Reading a nanobody interface with Ping_3043, one mutation at a time

The target is the UPF0235 protein Ping_3043 from Psychromonas ingrahamii.

Target sequence: MAVDNLQYEGEDLLLRLVLQPKSSRDQFIGLLGDELKIAITAPPVDGKANAHLIKFLSKQFKVAKGAIIIEKGLLSRHKRVRVCAPKKMPEFFNSLNE

Starting nanobody, numbered sequentially rather than by an antibody scheme: DVQLVESGGGLVQPGGSLRLSCAASGFTSDTYPMGWFRQAPGKEREFIGAINVRSGLTWYAYSEKGRFTISRDNSKNTLYLQMNSLRPEDTAVYYCAANIDNSVRPGSYQYWGQGTLVTVSS

Folding the sequences together gives this model.
């Protein structure tokens, strides 16, 4: 069944995320409703989780860090993030629901 | 030979519903997105949404808010577009497309069907 978790605006991908900070490794965990759950190793202090999230997504989508914009939820585990003109879909999305 | 063949277009009254189908053949993998686009007369082609054939994950153009639903059959060879609450502005040729290089960008689809016409008019 199709899950309505992602949106495009022009060439930009809009993501609804929920973070799990202080994890043992950075990784996509799965989809829960309209949110993509992401584990990150950074602690949840003073924007370190945000900076680490941006670095992780930049690598996964093969775009510069400046192409990752947290549009809502700067101080929340629940975020809306824009990925500007992503070059590649992370392999996770091919194997999701396996 | 990759082939995409759309069907299900036709004349429908405003407020009506229509389901479009896209029969896909000749693909050797199921790890690529397939999508629906449309083009109204005199306008640029517009992305509606896409599905990853293997995972079933869908994504939609931001401007499309809930009237259209993308799905696939159990064999993963047929893609559907369910269109509800149709309006005259939805009149367009609707295209099925596939992107085999694992790009997510709407402008990077390489294979296209010939299109099916949907006319919404009383």
């Amino acid at each position: 069944m199709a899950v309505d978790n992602l949106q495009y605006e022009g060439e930009d991908l809009l993501l609804r995320l929920v973070l799990q900070p202080k994890s043992s490794r950075d990784q996509f965990i799965g989809l829960l409703g309209d949110e993509l759950k992401i584990a990150i190793t950074a602690p949840p202090v003073d924007g370190k989780a945000n900076a680490h999230l941006i670095k992780f997504l930049s690598k996964q989508f093969k775009v510069a860090k400046g192409a990752i914009i947290i549009e809502k939820g700067l101080l929340s585990r629940h975020k809306r993030v824009r990925v500007c003109a992503p070059k590649k879909m992370p392999e996770f999305f091919n194997s999701l629901n396996e | 030979d990759v082939q995409l063949v759309e069907s299900g277009g036709g004349l429908v009254q405003p407020g009506g519903s229509l389901r479009l189908s896209c029969a896909a053949s000749g693909f050797t993998s199921d790890t690529y997105p397939m999508g629906w686009f449309r083009q109204a007369p005199g306008k640029e082609r517009e992305f509606i949404g896409a599905i990853n054939v293997r995972s079933g994950l869908t994504w939609y153009a931001y401007s499309e808010k809930g009237r259209f639903t993308i799905s696939r059959d159990n064999s993963k060879n047929t893609l559907y577009l369910q269109m509800n609450s149709l309006r005259p502005e939805d009149t367009a040729v609707y295209y099925c497309a596939a992107n085999i290089d694992n790009s997510v960008r709407p402008g990077s689809y390489q294979y296209w069907g010939q299109g099916t016409l949907v006319t919404v008019s009383s």

Every structure and binding outcome here comes from computation, not from experimental measurement.

Is W59F good or bad for predicted binding?

Prediction: Good. In the binder's CDR2, Trp59 rests against target Leu6, Tyr8 and Met89. Phenylalanine keeps these partners and adds Leu13, suggesting that a smaller ring fits this hydrophobic patch better. Elsewhere, binder Arg54 gains a salt bridge to target Glu91 and the binder's Gly107 backbone bonds to target Glu11, though some other contacts lapse. This variant becomes the parent, the best design so far, on which the next round builds.

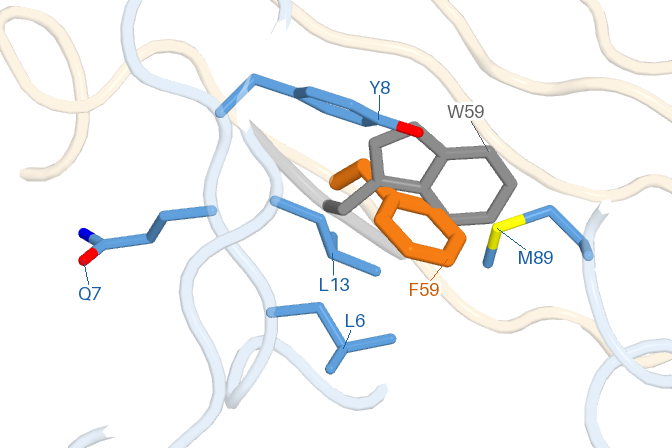
W59F near target Leu6, Tyr8, Leu13 and Met89, with the old side chain gray, the new one orange and target residues blue. Each close-up shows one of several predicted models, with close polar atoms joined by dashes; the text counts only contacts that most of the models share.

How would you characterise the modelled effect of L57R on binding?

Prediction: Strongly unfavourable. Leu57 in CDR2 lies against target Leu6 and Phe93, whereas the arginine variant cannot be placed reliably on the target. A charged group is probably hard to accommodate among these nonpolar side chains.

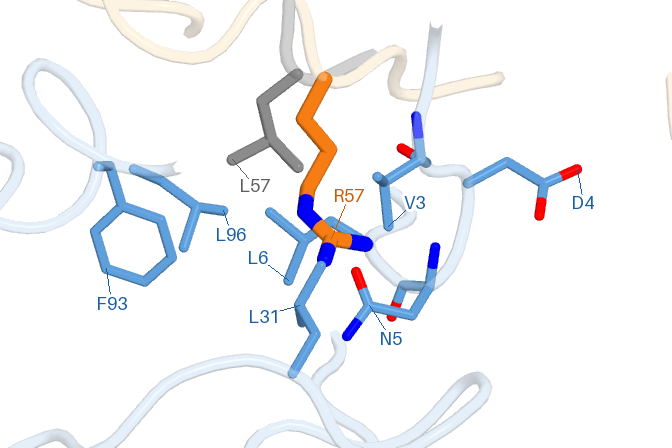
L57R laid onto the parent's pose, near target Leu6, Leu31, Phe93 and Leu96.

If T58P went into the binder, would the modelled complex be more or less stable?

Prediction: Far less stable. Thr58 in CDR2 only grazes target Val3, Asp4 and Leu6, yet with proline no convincing complex emerges. Proline restricts the backbone and removes its amide hydrogen, which may displace the binder's neighbouring Leu57 and Phe59.

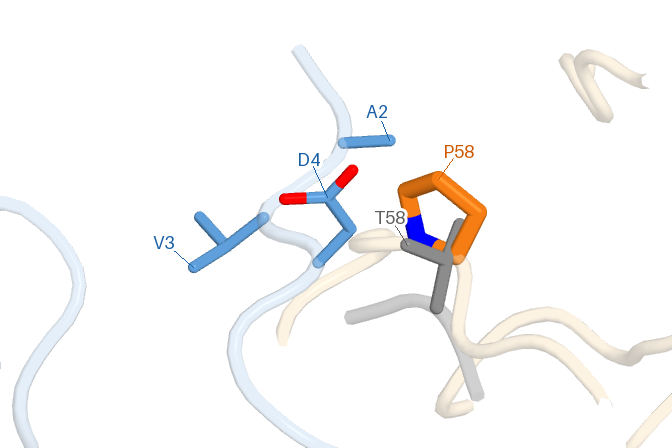
T58P laid onto the parent's pose, beside target Ala2, Val3 and Asp4.

Does the T31V variant gain or lose predicted affinity?

Prediction: Neither; it is about unchanged. In this parent, Thr31 of CDR1 makes no lasting contact with the target, and neither does valine. Exchanging a hydroxyl for a methyl seems to matter little here, and threonine stays.

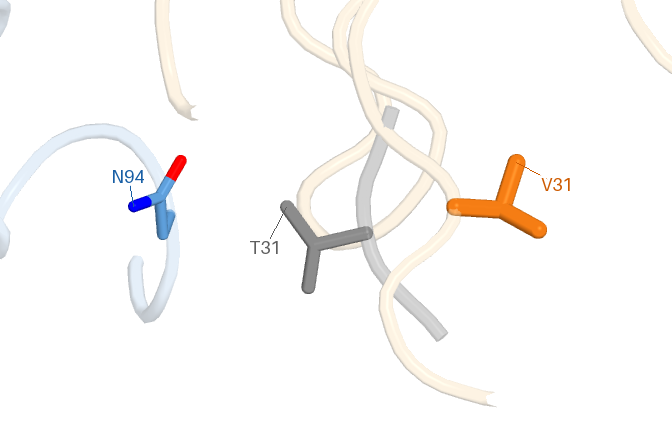
T31V shown with target Asn94.

How does the R54Q variant compare with the parent in expected affinity?

Prediction: It falls short. Arg54 in CDR2 forms salt bridges with target Glu91 and Glu98 and leans on Asn94. Glutamine offers only a hydrogen bond to Glu98. The likely cost is the loss of a long, positive side chain beside these acidic residues.

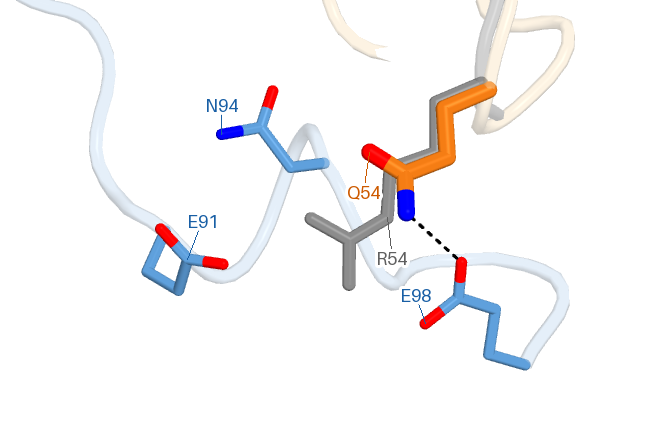
R54Q with target Glu91, Asn94 and Glu98.

Which is computed to bind more strongly, R105G or the parent?

Prediction: Neither; they look equivalent. Arg105 in CDR3 makes a salt bridge with target Glu11, while glycine merely brushes target Tyr8. The contacts do not explain why losing the charge pair costs so little. The parent keeps arginine.

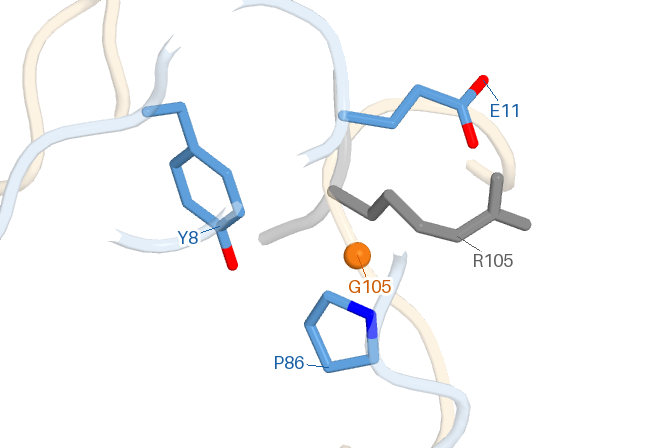
R105G with target Tyr8, Glu11 and Pro86.

Good or bad for modelled binding: N52V?

Prediction: Good. Asn52 in CDR2 hydrogen-bonds to target Asn94, and valine packs against that residue instead. Binder Phe59 now reaches target Phe93, binder Asn102 pairs backbones with target Met89, and binder Arg105 settles against target Glu11, although binder Arg54 loses its bridge to target Glu91. The benefit may lie in these wider adjustments. N52V is carried forward.

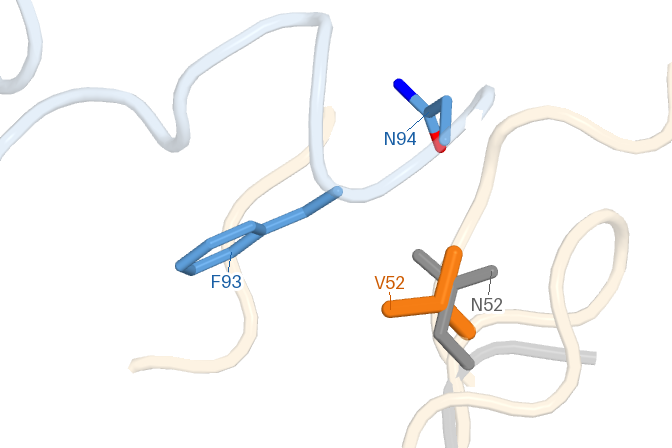
N52V beside target Phe93 and Asn94.

What effect is V52A expected to have on binding?

Prediction: Neutral. Where the binder's valine rests on target Asn94, the shorter alanine only skims Phe93 and Asn94. Binder Arg54 regains its bridge to target Glu91, while binder Asn102 loses its backbone bond to target Met89. Such exchanges may cancel out, and valine remains.

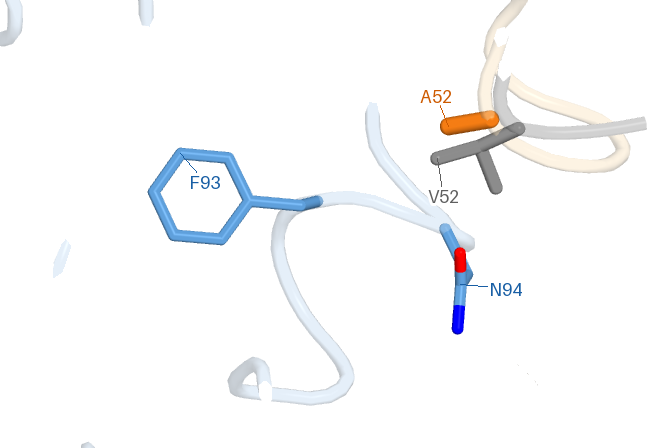
V52A beside target Phe93 and Asn94.

Would L57I make the predicted complex more or less stable?

Prediction: Less stable. Binder Leu57 touches target Leu6, Phe93 and Leu96 in this parent. Isoleucine trades Leu6 for target Leu31, and the surrounding contacts gained with N52V disappear. Since isoleucine is similarly hydrophobic but branches closer to the backbone, this site appears to select for shape as well as nonpolar character.

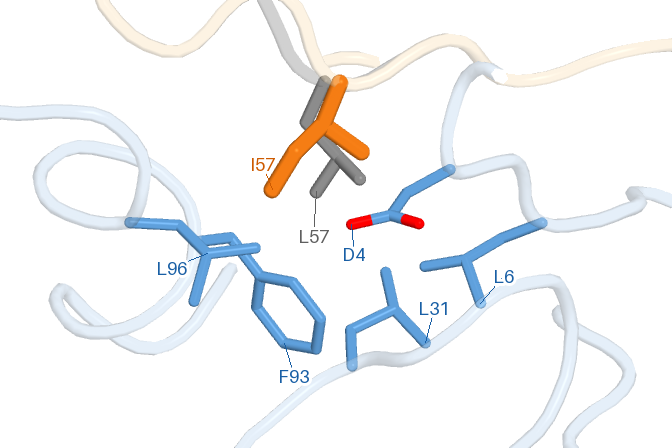
L57I among target Leu6, Leu31, Phe93 and Leu96.

Can you tell whether V104W gains or loses computed affinity?

Prediction: It gains affinity. Val104 in CDR3 contacts target Tyr8 and Met89, while tryptophan spans target Met89 and Phe93. Its broad ring plausibly covers this hydrophobic surface more fully, outweighing the contacts that binder Leu57 loses with target Leu6 and binder Phe59 loses with target Leu13 and Phe93. V104W joins the parent.

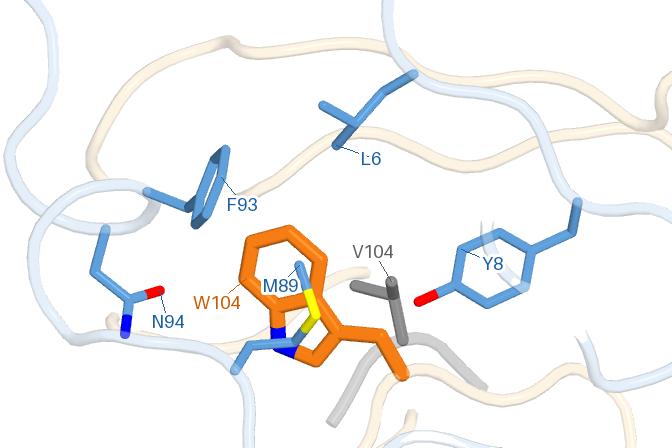
V104W with target Tyr8, Met89 and Phe93.

How does G56M measure up to the parent in predicted affinity?

Prediction: It matches the parent closely. Neither glycine nor methionine at this CDR2 position engages the target consistently. Binder Ser103 and Trp104 pick up contacts with target Tyr8, but these bring no clear advantage, and the mutation is not kept.

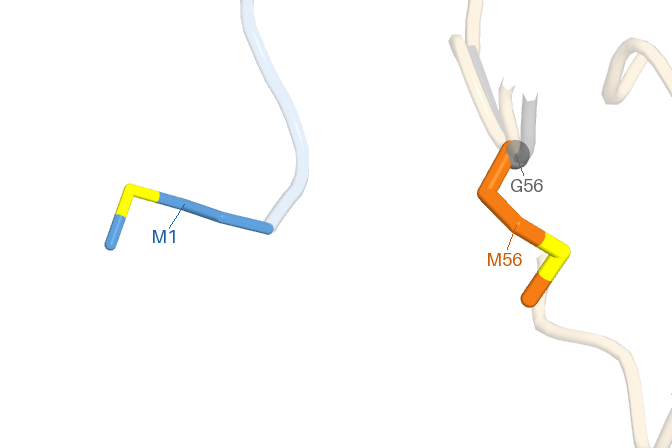
G56M shown with target Met1.

If you rank P106I against the parent, which has the stronger modelled binding?

Prediction: The parent. Pro106 in CDR3 sits against target Tyr8 and Glu11, and isoleucine retains only Tyr8. Next door, binder Arg105 loses its packing with target Glu11 and Ala85 and its hydrogen bond to target Pro86. Proline's rigid ring may hold the loop in a shape that serves its neighbour.

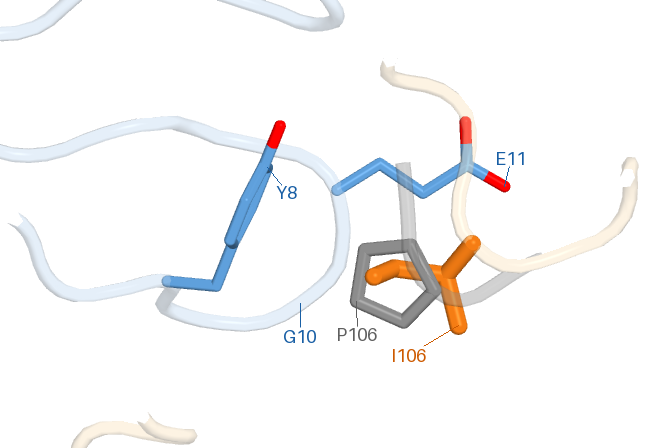
P106I near target Tyr8, Gly10 and Glu11.

Would V52Q be good or bad for predicted binding?

Prediction: Neither good nor bad. Binder Val52 now makes only glancing contact with target Phe93 and Asn94, and glutamine restores a hydrogen bond to Asn94. With both alanine and glutamine matching valine, hydrophobicity alone is unlikely to explain the earlier gain over asparagine. Valine is retained.

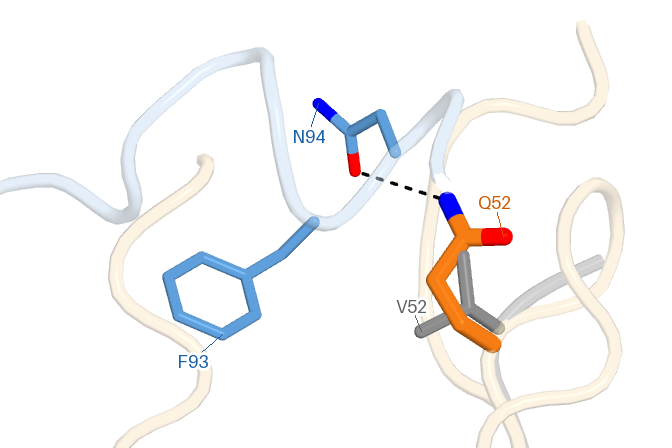
V52Q beside target Phe93 and Asn94.

How would you describe the computed effect of S103I on binding?

Prediction: Neutral. Ser103 in CDR3 lightly touches target Tyr8 and the target loop from Pro86 to Met89. Isoleucine packs against Lys87 in that loop, and binder Trp104 adds contact with target Asn94. Extra contact need not bring a net benefit, and serine stays.

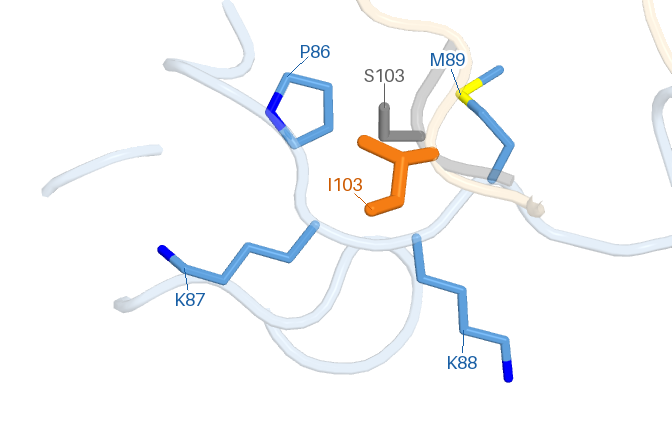
S103I alongside target Pro86, Lys87, Lys88 and Met89.

With S55L in the binder, is the complex expected to be more or less stable?

Prediction: Much less stable. Ser55 in CDR2 hydrogen-bonds to the backbone of target Phe93 and nestles against Asn94 and Leu96, at the end of a helix. The leucine variant finds no dependable binding arrangement. Its side chain cannot make that bond and is probably too bulky for the space.

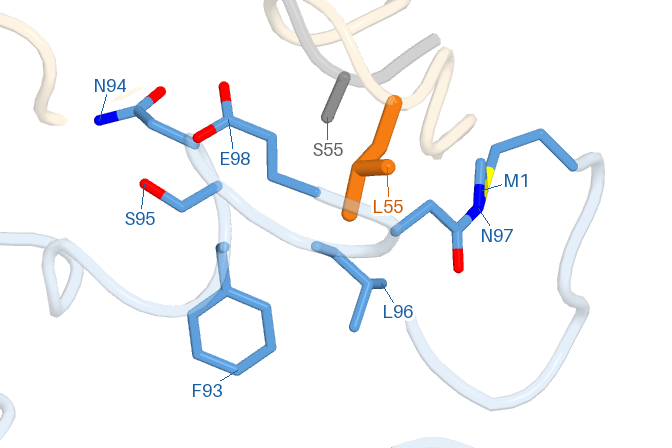
S55L laid onto the parent's pose, near target Phe93, Asn94 and Leu96.

Does P106K raise or lower predicted affinity?

Prediction: It lowers affinity sharply. Binder Pro106 fits against target Tyr8 and Glu11, but with lysine the binder's placement becomes uncertain. A nearby glutamate does not guarantee that a positive charge will help. As with isoleucine, losing proline's shape and rigidity is a plausible cause.

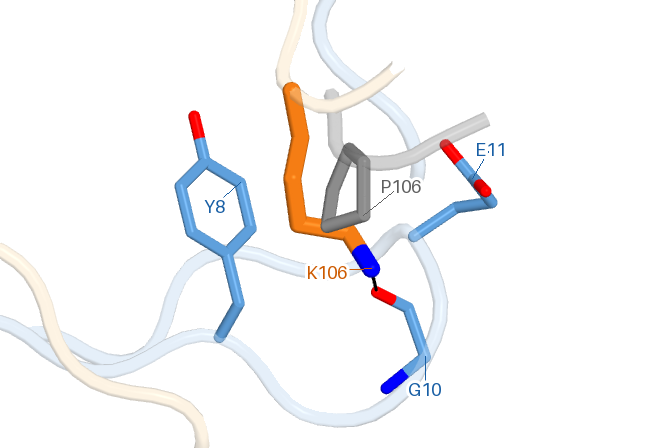
P106K near target Tyr8, Gly10 and Glu11.

Where does R105W stand relative to the parent in modelled affinity?

Prediction: It falls far short. Binder Arg105 now packs along target Glu11, Ala85 and Pro86, with a salt bridge to Glu11 and a hydrogen bond to the Pro86 backbone. Tryptophan touches target Glu11, Pro86 and Lys87 but makes neither polar link. Binder Pro106 and Gly107 also lose hold of target Glu11, and new hydrogen bonds elsewhere do not compensate. The bulky ring may unsettle CDR3.

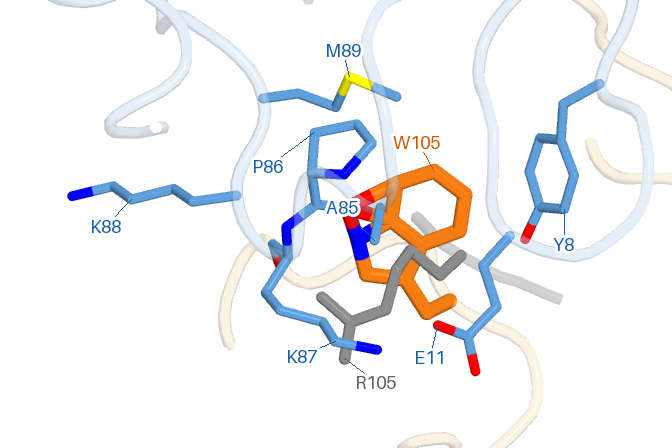
R105W with target Glu11, Ala85, Pro86 and Lys87.

Between R105H and the parent, which is predicted to bind more strongly?

Prediction: The parent. Of the binder arginine's interactions, histidine keeps only packing against target Glu11. Binder Pro106 and Gly107 again lose that glutamate, and framework Phe47 loses target Tyr8. Glycine was tolerated in an earlier parent, so either rings disturb this loop in a way glycine does not, or arginine matters more now that it is more fully engaged.

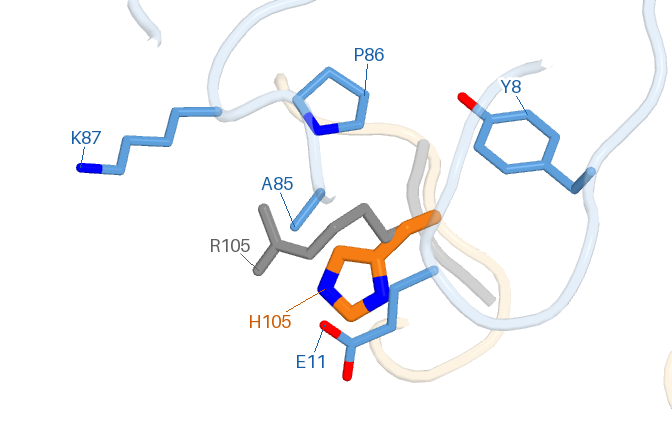
R105H with target Tyr8, Glu11, Ala85 and Pro86.

The best design of the series is N52V+W59F+V104W. It is predicted to bind far better than the starting nanobody, and its interface is modelled with confidence.

Final sequence: DVQLVESGGGLVQPGGSLRLSCAASGFTSDTYPMGWFRQAPGKEREFIGAIVVRSGLTFYAYSEKGRFTISRDNSKNTLYLQMNSLRPEDTAVYYCAANIDNSWRPGSYQYWGQGTLVTVSS

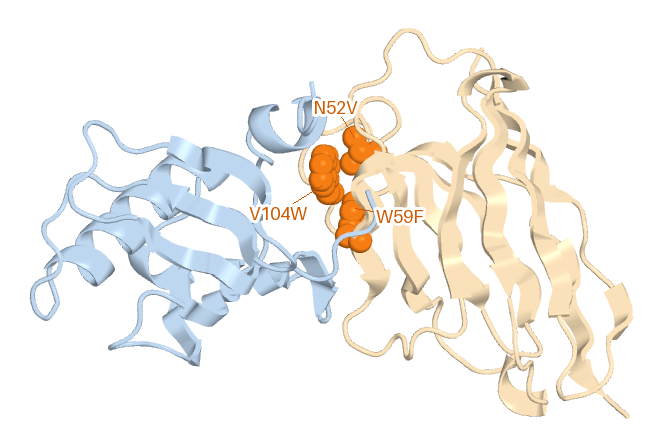
The whole final complex, with the target pale blue, the binder pale orange and side chains that differ from the start as orange spheres.

What does this target want from a binder? The predictions favour well-fitted hydrophobic side chains over target Leu6, Tyr8, Met89, Phe93 and Leu96. On the binder, that means leucine at 57, phenylalanine over tryptophan at 59, and tryptophan over valine at 104. The best size depends on the site.

Around that patch, they favour the binder's small Ser55 bonding to the target Phe93 backbone, positive Arg54 facing target Glu98, and Arg105 with rigid Pro106 beside target Glu11. The model also uses backbone hydrogen bonds from binder Tyr60 and Tyr62 to target Tyr8, binder Asn102 to target Met89, and binder Gly107 to target Glu11, though no round tests those positions. Binder position 52 accepts valine, alanine or glutamine, and positions 31, 56 and 103 tolerate the mutations tried without benefit.

On the binder, the predictions argue against bulk at 55, charge or branching near the backbone at 57, proline at 58, removing the charge at 54, aromatic rings at 105, and replacing the proline at 106.